The target is a PIN domain-containing protein from Actinomycetes.

Target sequence: MLLDTHALLWLATDDDRLGPRSRARIAEAPRVHYSAVSISEIVIKHMLGRIDLPGGDRFPEVFAQMGLVELPFTSRHANALREEPELARRDPFDRFVLAQSFADGMPLLSADRALLELGRTWVHDARA

Starting nanobody binder, numbered sequentially along the chain: QVQLVESGGGLVQPGGSLRLSCAASGRDFSYYYMNWVRQPPGKGLEWVSGISRKGKYPTYADSVEGRFTIIRDNDKKMVYLQMTSLKTEDTAVYYCAKGFRFLILRGAAYEGQGTQVTVSS

Folding the sequences together gives this model.
């Protein structure tokens, strides 16, 4: 299972926006991954003054300490962007995470409405 | 590095109560998801309960839901399991463990000696 950036942040901060079905999916999954792309998004938002780093000086190691597994972003993941041409004008971070989930055959837990509206069977609403 | 020491087990009658404790040492305790698992006599490990980093989201196996309560205290580096309405099938060695339950059930994540709970008349 792969988390998008919002789901990752909500899990790490015990935030209520991560819904009860999503918490159950995470608890039952064989492995729960976060993307290296999400690390980049969090760092950029932090540099812009929009969020604090989860775990403070333990960022980004805090996610592995929680028991999550990093998913590196590879050229194979990048090439999978071609599978969703209608997202070409969308924010790149959400597109990269979706491409990883497709390329690796992983369920994706996402809070992004544009990703959810695609109706893909492996993309689940993080708020549910 | 985190070290885990379980305590509070004992012999109780069916319907009784016990509170198990898990004392953690070392830094970074507050970053771990924490769990209780148990090993019944002659059987493999069974996940019992888990709790999120800040203690807000407890989870329970179906067999214990409504009878057991997991709590953590990050300031004291403690995890507790309050057990009530105990049954003979709750007899096991109980361990606390860090991480998500899948890795624990593969035998990777517990390090303590455990604490024996025996429920018999």
């Amino acid at each position: 299972m792969l988390l998008d950036t919002h789901a990752l942040l909500w899990l790490a901060t015990d935030d209520d926006r991560l819904g009860p079905r999503s918490r159950a999916r995470i608890a039952e999954a064989p492995r729960v991954h976060y993307s290296a792309v999400s690390i980049s998004e969090i760092v950029i938002k932090h540099m812009l003054g929009r969020i604090d780093l989860p775990g403070g000086d333990r960022f980004p190691e805090v996610f592995a300490q929680m028991g999550l597994v990093e998913l590196p972003f590879t050229s194979r993941h990048a090439n999978a962007l071609r599978e969703e041409p209608e997202l070409a004008r969308r924010d790149p971070f959400d597109r990269f995470v979706l491409a990883q989930s497709f390329a690796d055959g992983m369920p994706l837990l996402s809070a992004d409405r544009a990703l959810l509206e695609l109706g893909r069977t492996w993309v689940h609403d993080a708020r549910a | 590095q985190v070290q885990l020491v379980e305590s509070g087990g004992g012999l109780v009658q069916p319907g009784g109560s016990l509170r198990l404790s898990c004392a953690a040492s070392g830094r970074d305790f507050s970053y771990y998801y924490m769990n209780w698992v148990r090993q019944p006599p002659g059987k493999g490990l069974e996940w019992v309960s888990g709790i999120s980093r800040k203690g807000k989201y407890p989870t329970y196996a179906d067999s214990v839901e409504g009878r057991f309560t997991i709590i953590r205290d990050n300031d004291k580096k403690m995890v507790y399991l309050q057990m009530t309405s105990l049954k003979t099938e709750d007899t096991a060695v109980y361990y606390c463990a860090k991480g998500f339950r899948f890795l624990i059930l593969r035998g990777a994540a517990y390090e303590g000696q455990g604490t024996q709970v025996t429920v018999s008349s």

All structures and outcomes here are computational predictions, not laboratory measurements.

## Trial 1

Q: Binder Tyr32 touches target Gln65, Tyr33 and Arg53 hydrogen-bond to the target backbone at Leu11 and Ala12, and Phe102 rests on target Ala29 and Pro30. Is there any binding benefit from Y32L, Y33E, R53P and F102Y?

A: Yes, a predicted benefit, and this becomes the baseline. Leu32 keeps the Gln65 contact, while Glu33 and Pro53 give up those hydrogen bonds. Tyr102 adds a backbone hydrogen bond with target Ala27 and packing on Glu28. That may compensate, but no substitution can be credited alone.

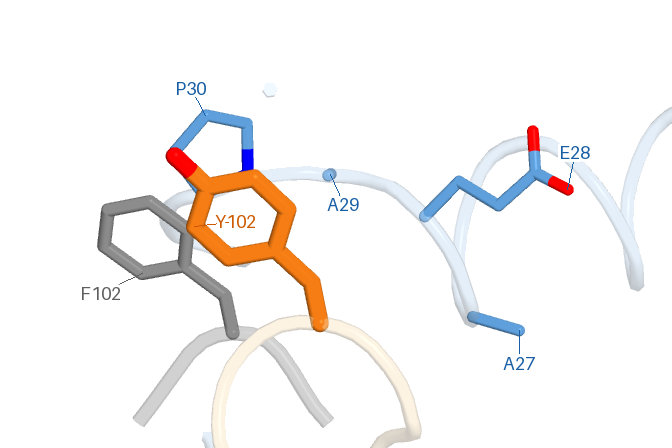
F102Y beside target Ala27, Glu28, Ala29 and Pro30, with the old side chain gray, the new one orange and target residues blue. Throughout, dashed lines are the polar contacts of just the one model drawn; a bond that most other predictions lack is treated as absent in the text.

## Trial 2

Q: Binder Ala109 has no lasting contact with the target. If the binder carried A109G, would binding get stronger?

A: Yes, it is predicted to strengthen, and A109G joins the baseline. Gly109 makes no lasting contact either, so the contacts leave the gain unexplained.

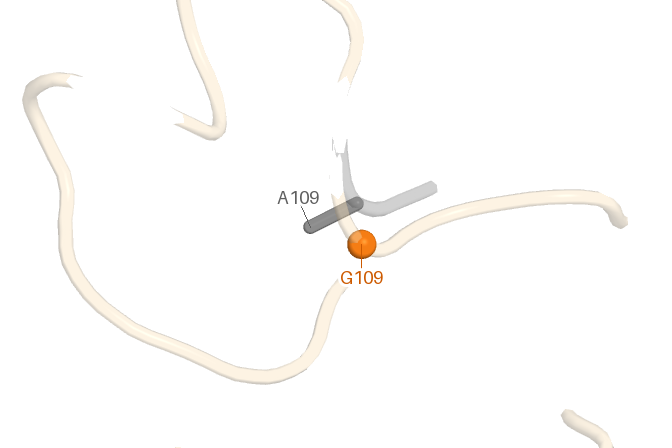
A109G, with no target residue near enough to draw.

## Trial 3

Q: Binder Leu103 only grazes target Pro30. Would L103Y hurt how the binder sticks?

A: Yes, it is predicted to hurt, so the baseline stays. Tyr103 lies against Pro30 and hydrogen-bonds to its backbone. Accommodating the ring there may cost more than these contacts return.

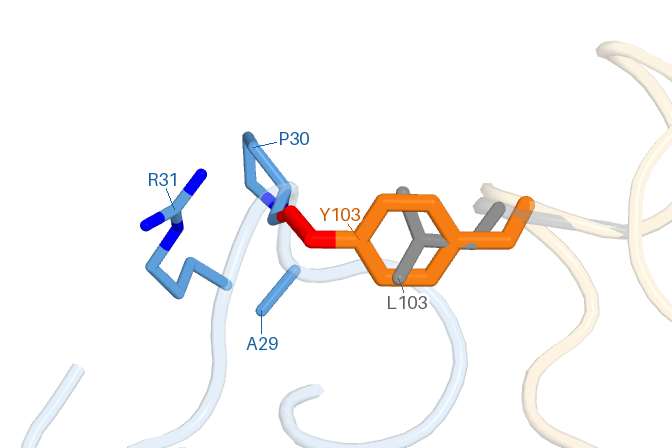
L103Y near target Ala29, Pro30 and Arg31.

## Trial 4

Q: Binder Tyr31 sits against target Pro54, Gly55, Val62 and Met66. Binder Gly55 and Tyr57 hydrogen-bond to target Asp14 and Asp16 respectively, and Leu103 brushes target Pro30. Is the Y31E, G55L, Y57V and L103N variant predicted to improve on the baseline?

A: No, it is a large predicted step backward and is dropped. The binder cannot be placed reliably. Losing the tyrosines' packing and hydrogen bonds is one plausible cause.

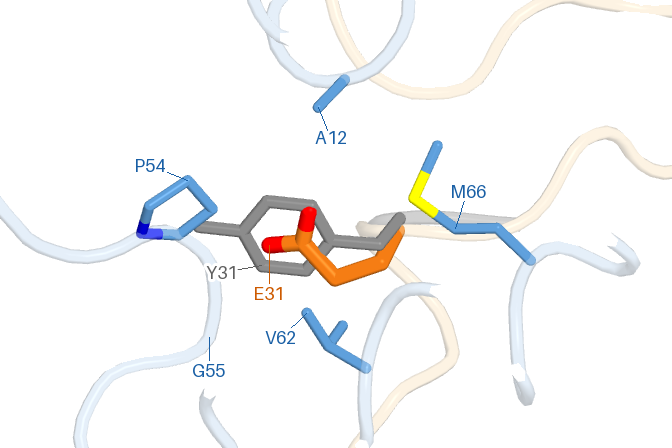
Y31E laid onto the baseline pose, near target Ala12, Pro54, Gly55, Val62 and Met66.

## Trial 5

Q: Binder Pro53 skims target Leu11 and Asp14, binder Gly55 bonds to Asp14 through its backbone, and Tyr102 lines target Ala27 to Pro30. True or false: P53N, G55Y and Y102F would boost affinity?

A: False; predicted affinity falls sharply, and the baseline holds. No dependable binding arrangement emerges. As in trial 4, binder Gly55 is replaced, suggesting that this loop may need glycine's small size or backbone freedom.

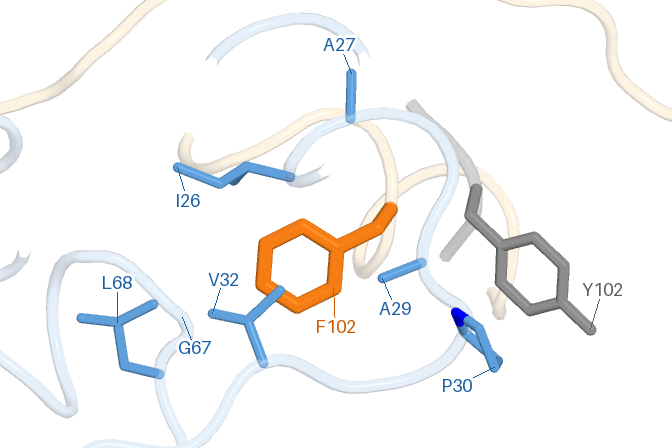
Y102F with nearby target residues, including Ala27, Ala29 and Pro30.

## Trial 6

Q: Binder Ser52 hydrogen-bonds to target Asp14. Is there any binding benefit from S52N?

A: None. It is a severe predicted liability and is discarded. The binder's position becomes uncertain after this substitution alone. Asparagine can also donate hydrogen bonds, but it probably cannot fit where serine's short side chain meets the carboxylate.

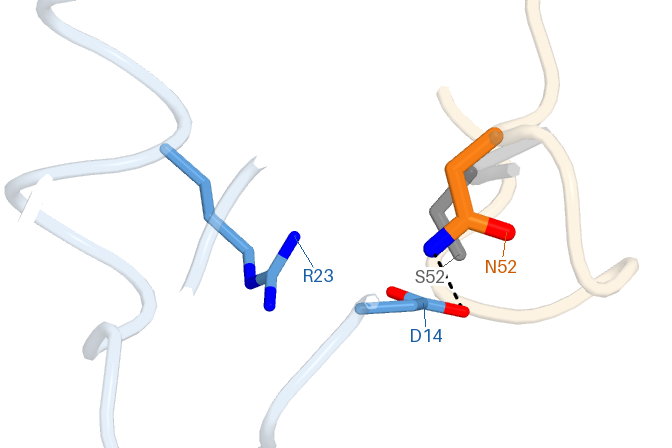
S52N beside target Asp14 and Arg23.

## Trial 7

Q: Binder Ser52 bonds to target Asp14, Lys98 and Gly99 lack stable contacts, and Phe100 nestles against target Ile26, Ala27, Gly67 and Leu68. With S52M, K98V, G99D and F100V, would binding get stronger?

A: No, it is predicted to weaken greatly, leaving the baseline unchanged. The complex is too uncertain to read contacts from. Removing serine's hydroxyl and shrinking the side chain at 100 could both contribute.

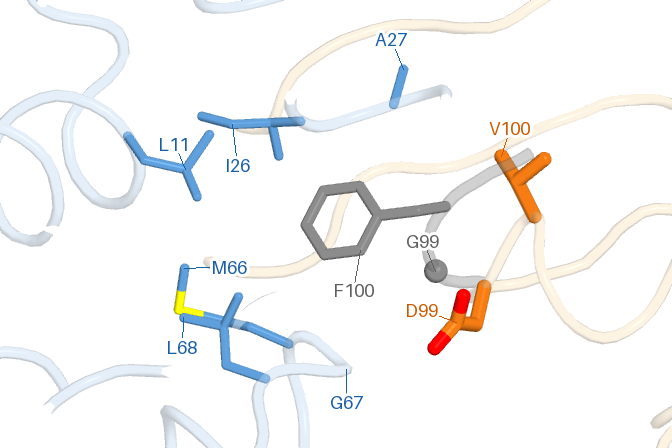
F100V and G99D laid onto the baseline pose, near target Ile26, Ala27, Met66, Gly67 and Leu68.

## Trial 8

Q: Binder Phe100 covers the largely nonpolar patch of target Ile26, Ala27, Gly67 and Leu68. Would F100L alone hurt binding?

A: Yes, it is predicted to hurt badly, and the baseline stands. Leu100 meets target Val32 instead. Binder Arg101 and Tyr102 lose their backbone hydrogen bonds with target Ala27, and Arg101 loses its salt bridge to target Glu28. In this sequence, leucine seems to shift the loop without enough compensation.

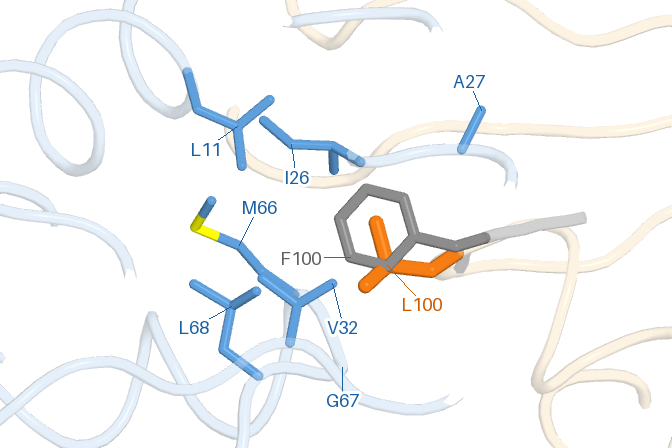
F100L among target residues including Ile26, Ala27, Val32 and Leu68.

## Trial 9

Q: Binder Ser30 has no regular target contact, Phe100 covers that same patch, and Leu103 lightly touches target Pro30. Is the S30G, F100L and L103Y variant predicted to improve on the baseline?

A: Yes, it is a predicted improvement, and all three substitutions carry forward. Leu100 contacts target Ile26 and Val32 and forms a backbone hydrogen bond with Met66, while Tyr103 lies on target Gly67. F100L and L103Y each did harm alone, so they may jointly suit a rearranged loop, though S30G could also contribute.

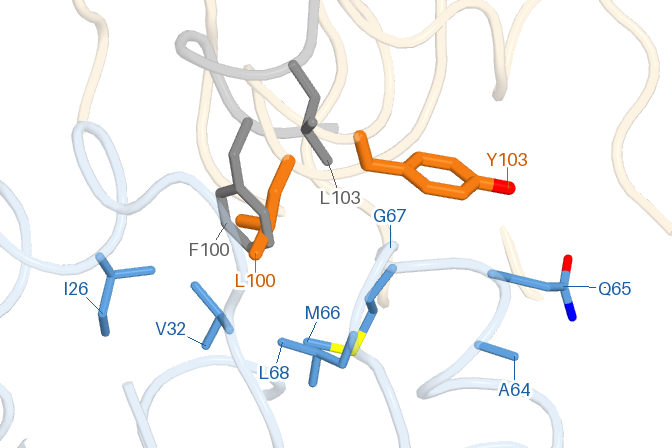
F100L and L103Y near target Ile26, Val32 and Ala64 through Leu68.

## Trial 10

Q: Binder Tyr31 rests on target Ala12, Pro54, Gly55 and Val62, while Ser52 and Tyr57 hydrogen-bond to target Asp14 and Asp16. True or false: Y31P, S52F and Y57F would boost affinity?

A: False; computed affinity drops steeply, and the variant is set aside. It has no trustworthy placement. Likely causes include losing the ring at 31 and the hydroxyls facing the aspartates.

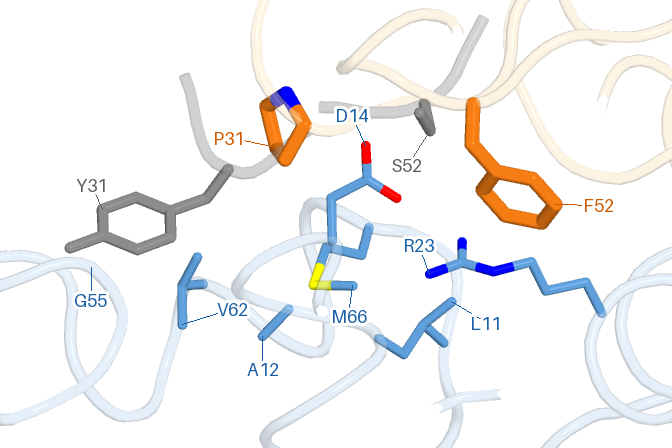
Y31P and S52F with target residues including Ala12, Asp14, Gly55 and Val62.

## Trial 11

Q: Binder Tyr103 lies on target Gly67. Is there any binding benefit from Y103F?

A: Neither benefit nor harm is predicted, so the baseline keeps tyrosine. Phe103 makes the same contact, suggesting that the hydroxyl matters little here.

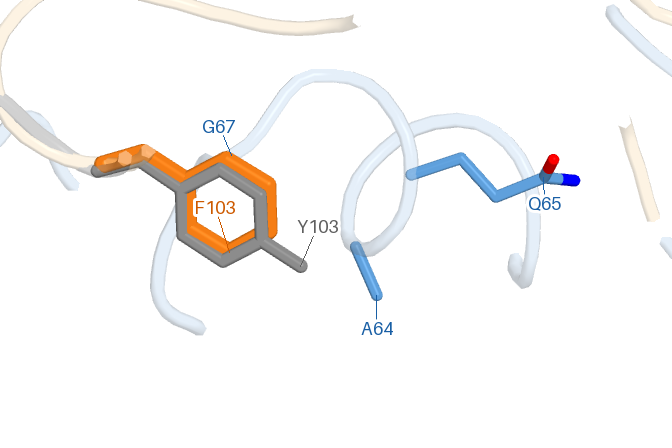
Y103F beside target Ala64, Gln65 and Gly67.

## Trial 12

Q: Binder Tyr103 touches target Gly67, whereas Gly30, Leu105 and Ala108 have no persistent target contacts. With G30S, Y103L, L105I and A108G, would binding get stronger?

A: No, it is expected to become much weaker, and the baseline remains. Leu103 still reaches Gly67, but binder Asp28 loses its hydrogen bond to target Gln65, and Tyr102 leaves target Glu28. Leucine now occupies both 100 and 103, as in trial 8, and that pairing may be unfavorable.

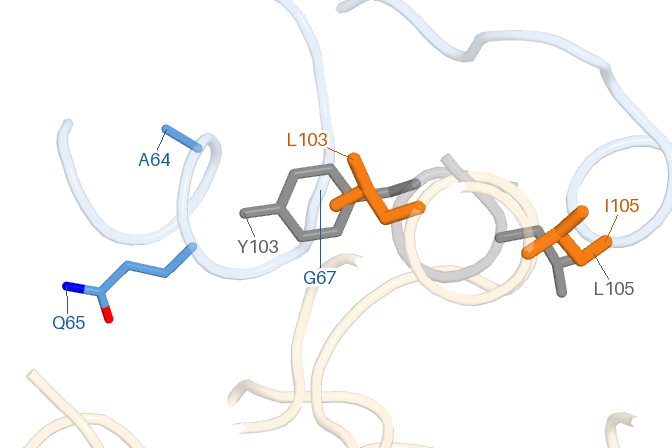
Y103L and L105I near target Ala64, Gln65 and Gly67.

## Trial 13

Q: Binder Tyr31 packs around target Val62, Gly99 skims target Gln65 to Gly67, Leu100 meets target Ile26 and Val32, and Tyr102 touches target Glu28 and Pro30. Would Y31A, G99S, L100I and Y102H hurt binding?

A: Yes, they are predicted to hurt severely, and none is kept. No reliable complex is modelled. Stripping the ring from 31 while reshaping the loop around 100 may disturb both patches.

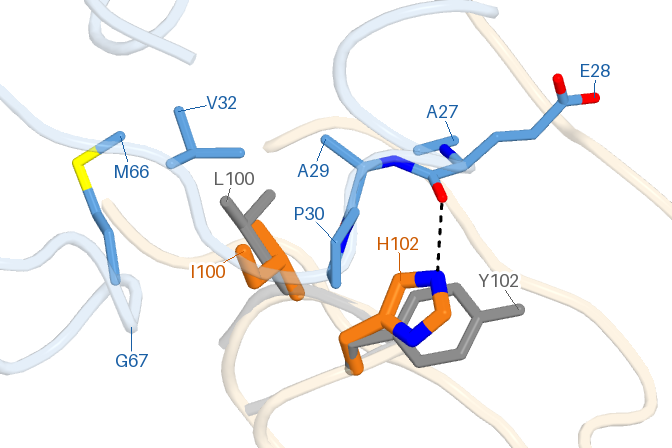
L100I and Y102H near target Ala27 through Pro30, Val32, Met66 and Gly67.

## Trial 14

Q: Binder Tyr31 contacts target Ala12, Pro54, Gly55 and Val62, while binder Pro53 and Lys54 press on target Asp14. Is the Y31K, P53R and K54N variant predicted to improve on the baseline?

A: No, it is a major predicted setback and is rejected. Where it would sit is unclear. Lysine at 31 may replace the ring poorly, and it could bring positive charge near target Arg58.

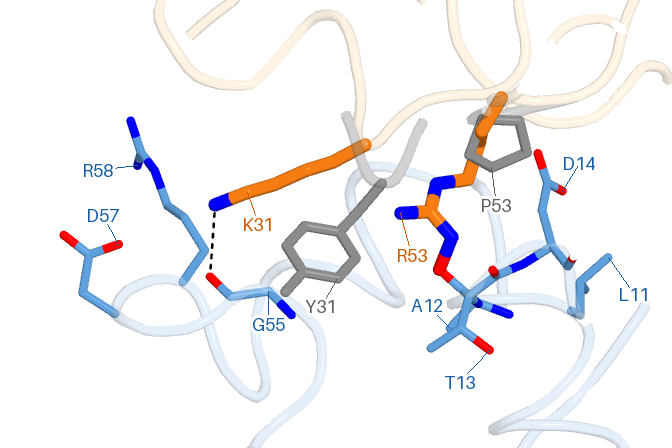
Y31K and P53R with target Leu11 through Asp14, Gly55, Asp57 and Arg58.

## Trial 15

Q: Binder Arg106 hydrogen-bonds to the backbone of target Pro30 and touches the similarly charged target Arg31; binder Gly30 and Ala108 lack stable contacts. True or false: G30S, R106D and A108G would boost affinity?

A: False; predicted affinity goes down, so the baseline is retained. Asp106 forms a salt bridge with Arg31 but gives up the hydrogen bond and packing. That trade may be poor, or the cost may come from G30S and A108G, both shared with trial 12.

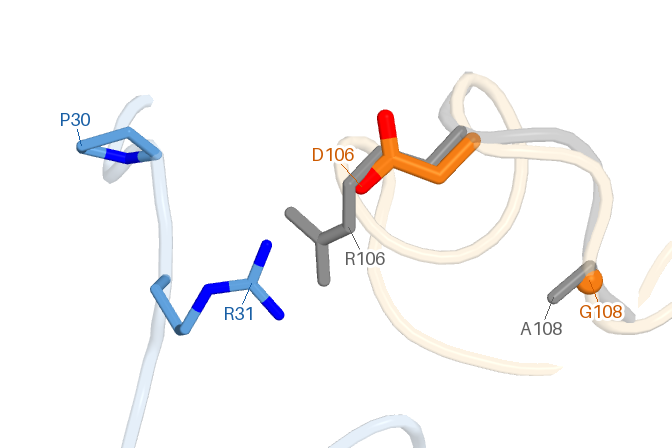
R106D and A108G with target Pro30 and Arg31.

## Trial 16

Q: Binder Glu33 has no regular target partner, Pro53 touches target Asp14, Tyr102 meets target Glu28 and Pro30, and Tyr103 covers target Gly67. Is there any binding benefit from E33Y, P53R, Y102F and Y103L?

A: None. Restoring these starting residues is a large predicted liability, and the baseline stays. Tyr33 and Arg53 regain hydrogen bonds to the target backbone at Leu11 and Ala12. However, binder Asp28, Tyr31 and Leu32 lose packing on target Val62, Pro54 and Met66 respectively. Those losses, or having leucine at both 100 and 103 again, may outweigh the gains.

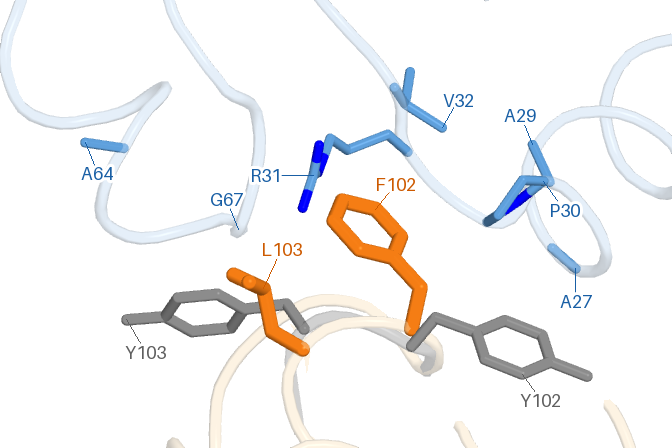
Y102F and Y103L near target residues including Pro30, Arg31 and Gly67.

## The best design and what the predictions favor

The best design comes from trial 9: QVQLVESGGGLVQPGGSLRLSCAASGRDFGYLEMNWVRQPPGKGLEWVSGISPKGKYPTYADSVEGRFTIIRDNDKKMVYLQMTSLKTEDTAVYYCAKGLRYYILRGAGYEGQGTQVTVSS

It carries S30G, Y32L, Y33E, R53P, F100L, F102Y, L103Y and A109G. Its predicted binding is far better than the starting design's, and its interface is modelled with moderate confidence.

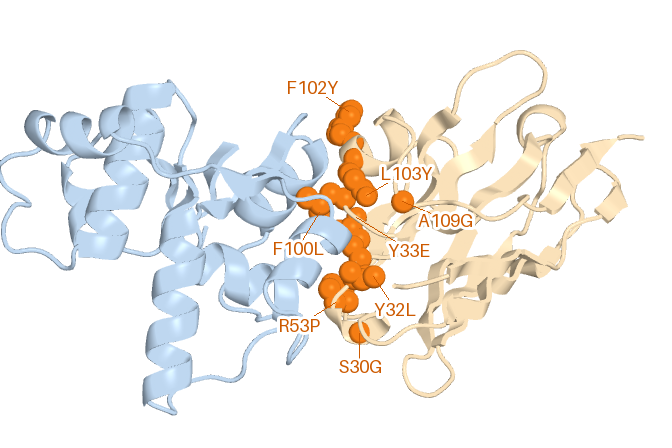
The final complex, with the target pale blue, the binder pale orange and side chains that differ from the start as orange spheres.

At target Asp14 and Asp16, the predictions favor a close-fitting binder loop of hydrogen-bond donors: small Ser52, the backbone around Gly55, positively charged Lys56 and the hydroxyl of Tyr57. Of these, only Ser52 is tested alone.

Elsewhere they mostly favor packing. Aromatic binder Tyr31 covers target Pro54, Gly55 and Val62, Leu32 meets target Gln65 and Met66, and Tyr102 rests on target Glu28 and Pro30. Binder position 100 suits a hydrophobic side chain against target Ile26, with leucine favored only alongside Gly30 and an aromatic ring at 103.

The predictions argue against enlarging binder Ser52 or placing leucine at both 100 and 103. Replacing binder Tyr31, Gly55, Tyr57 or Arg106 also looks risky, although that evidence comes from combined substitutions. An added hydrogen bond or salt bridge does not guarantee better predicted binding.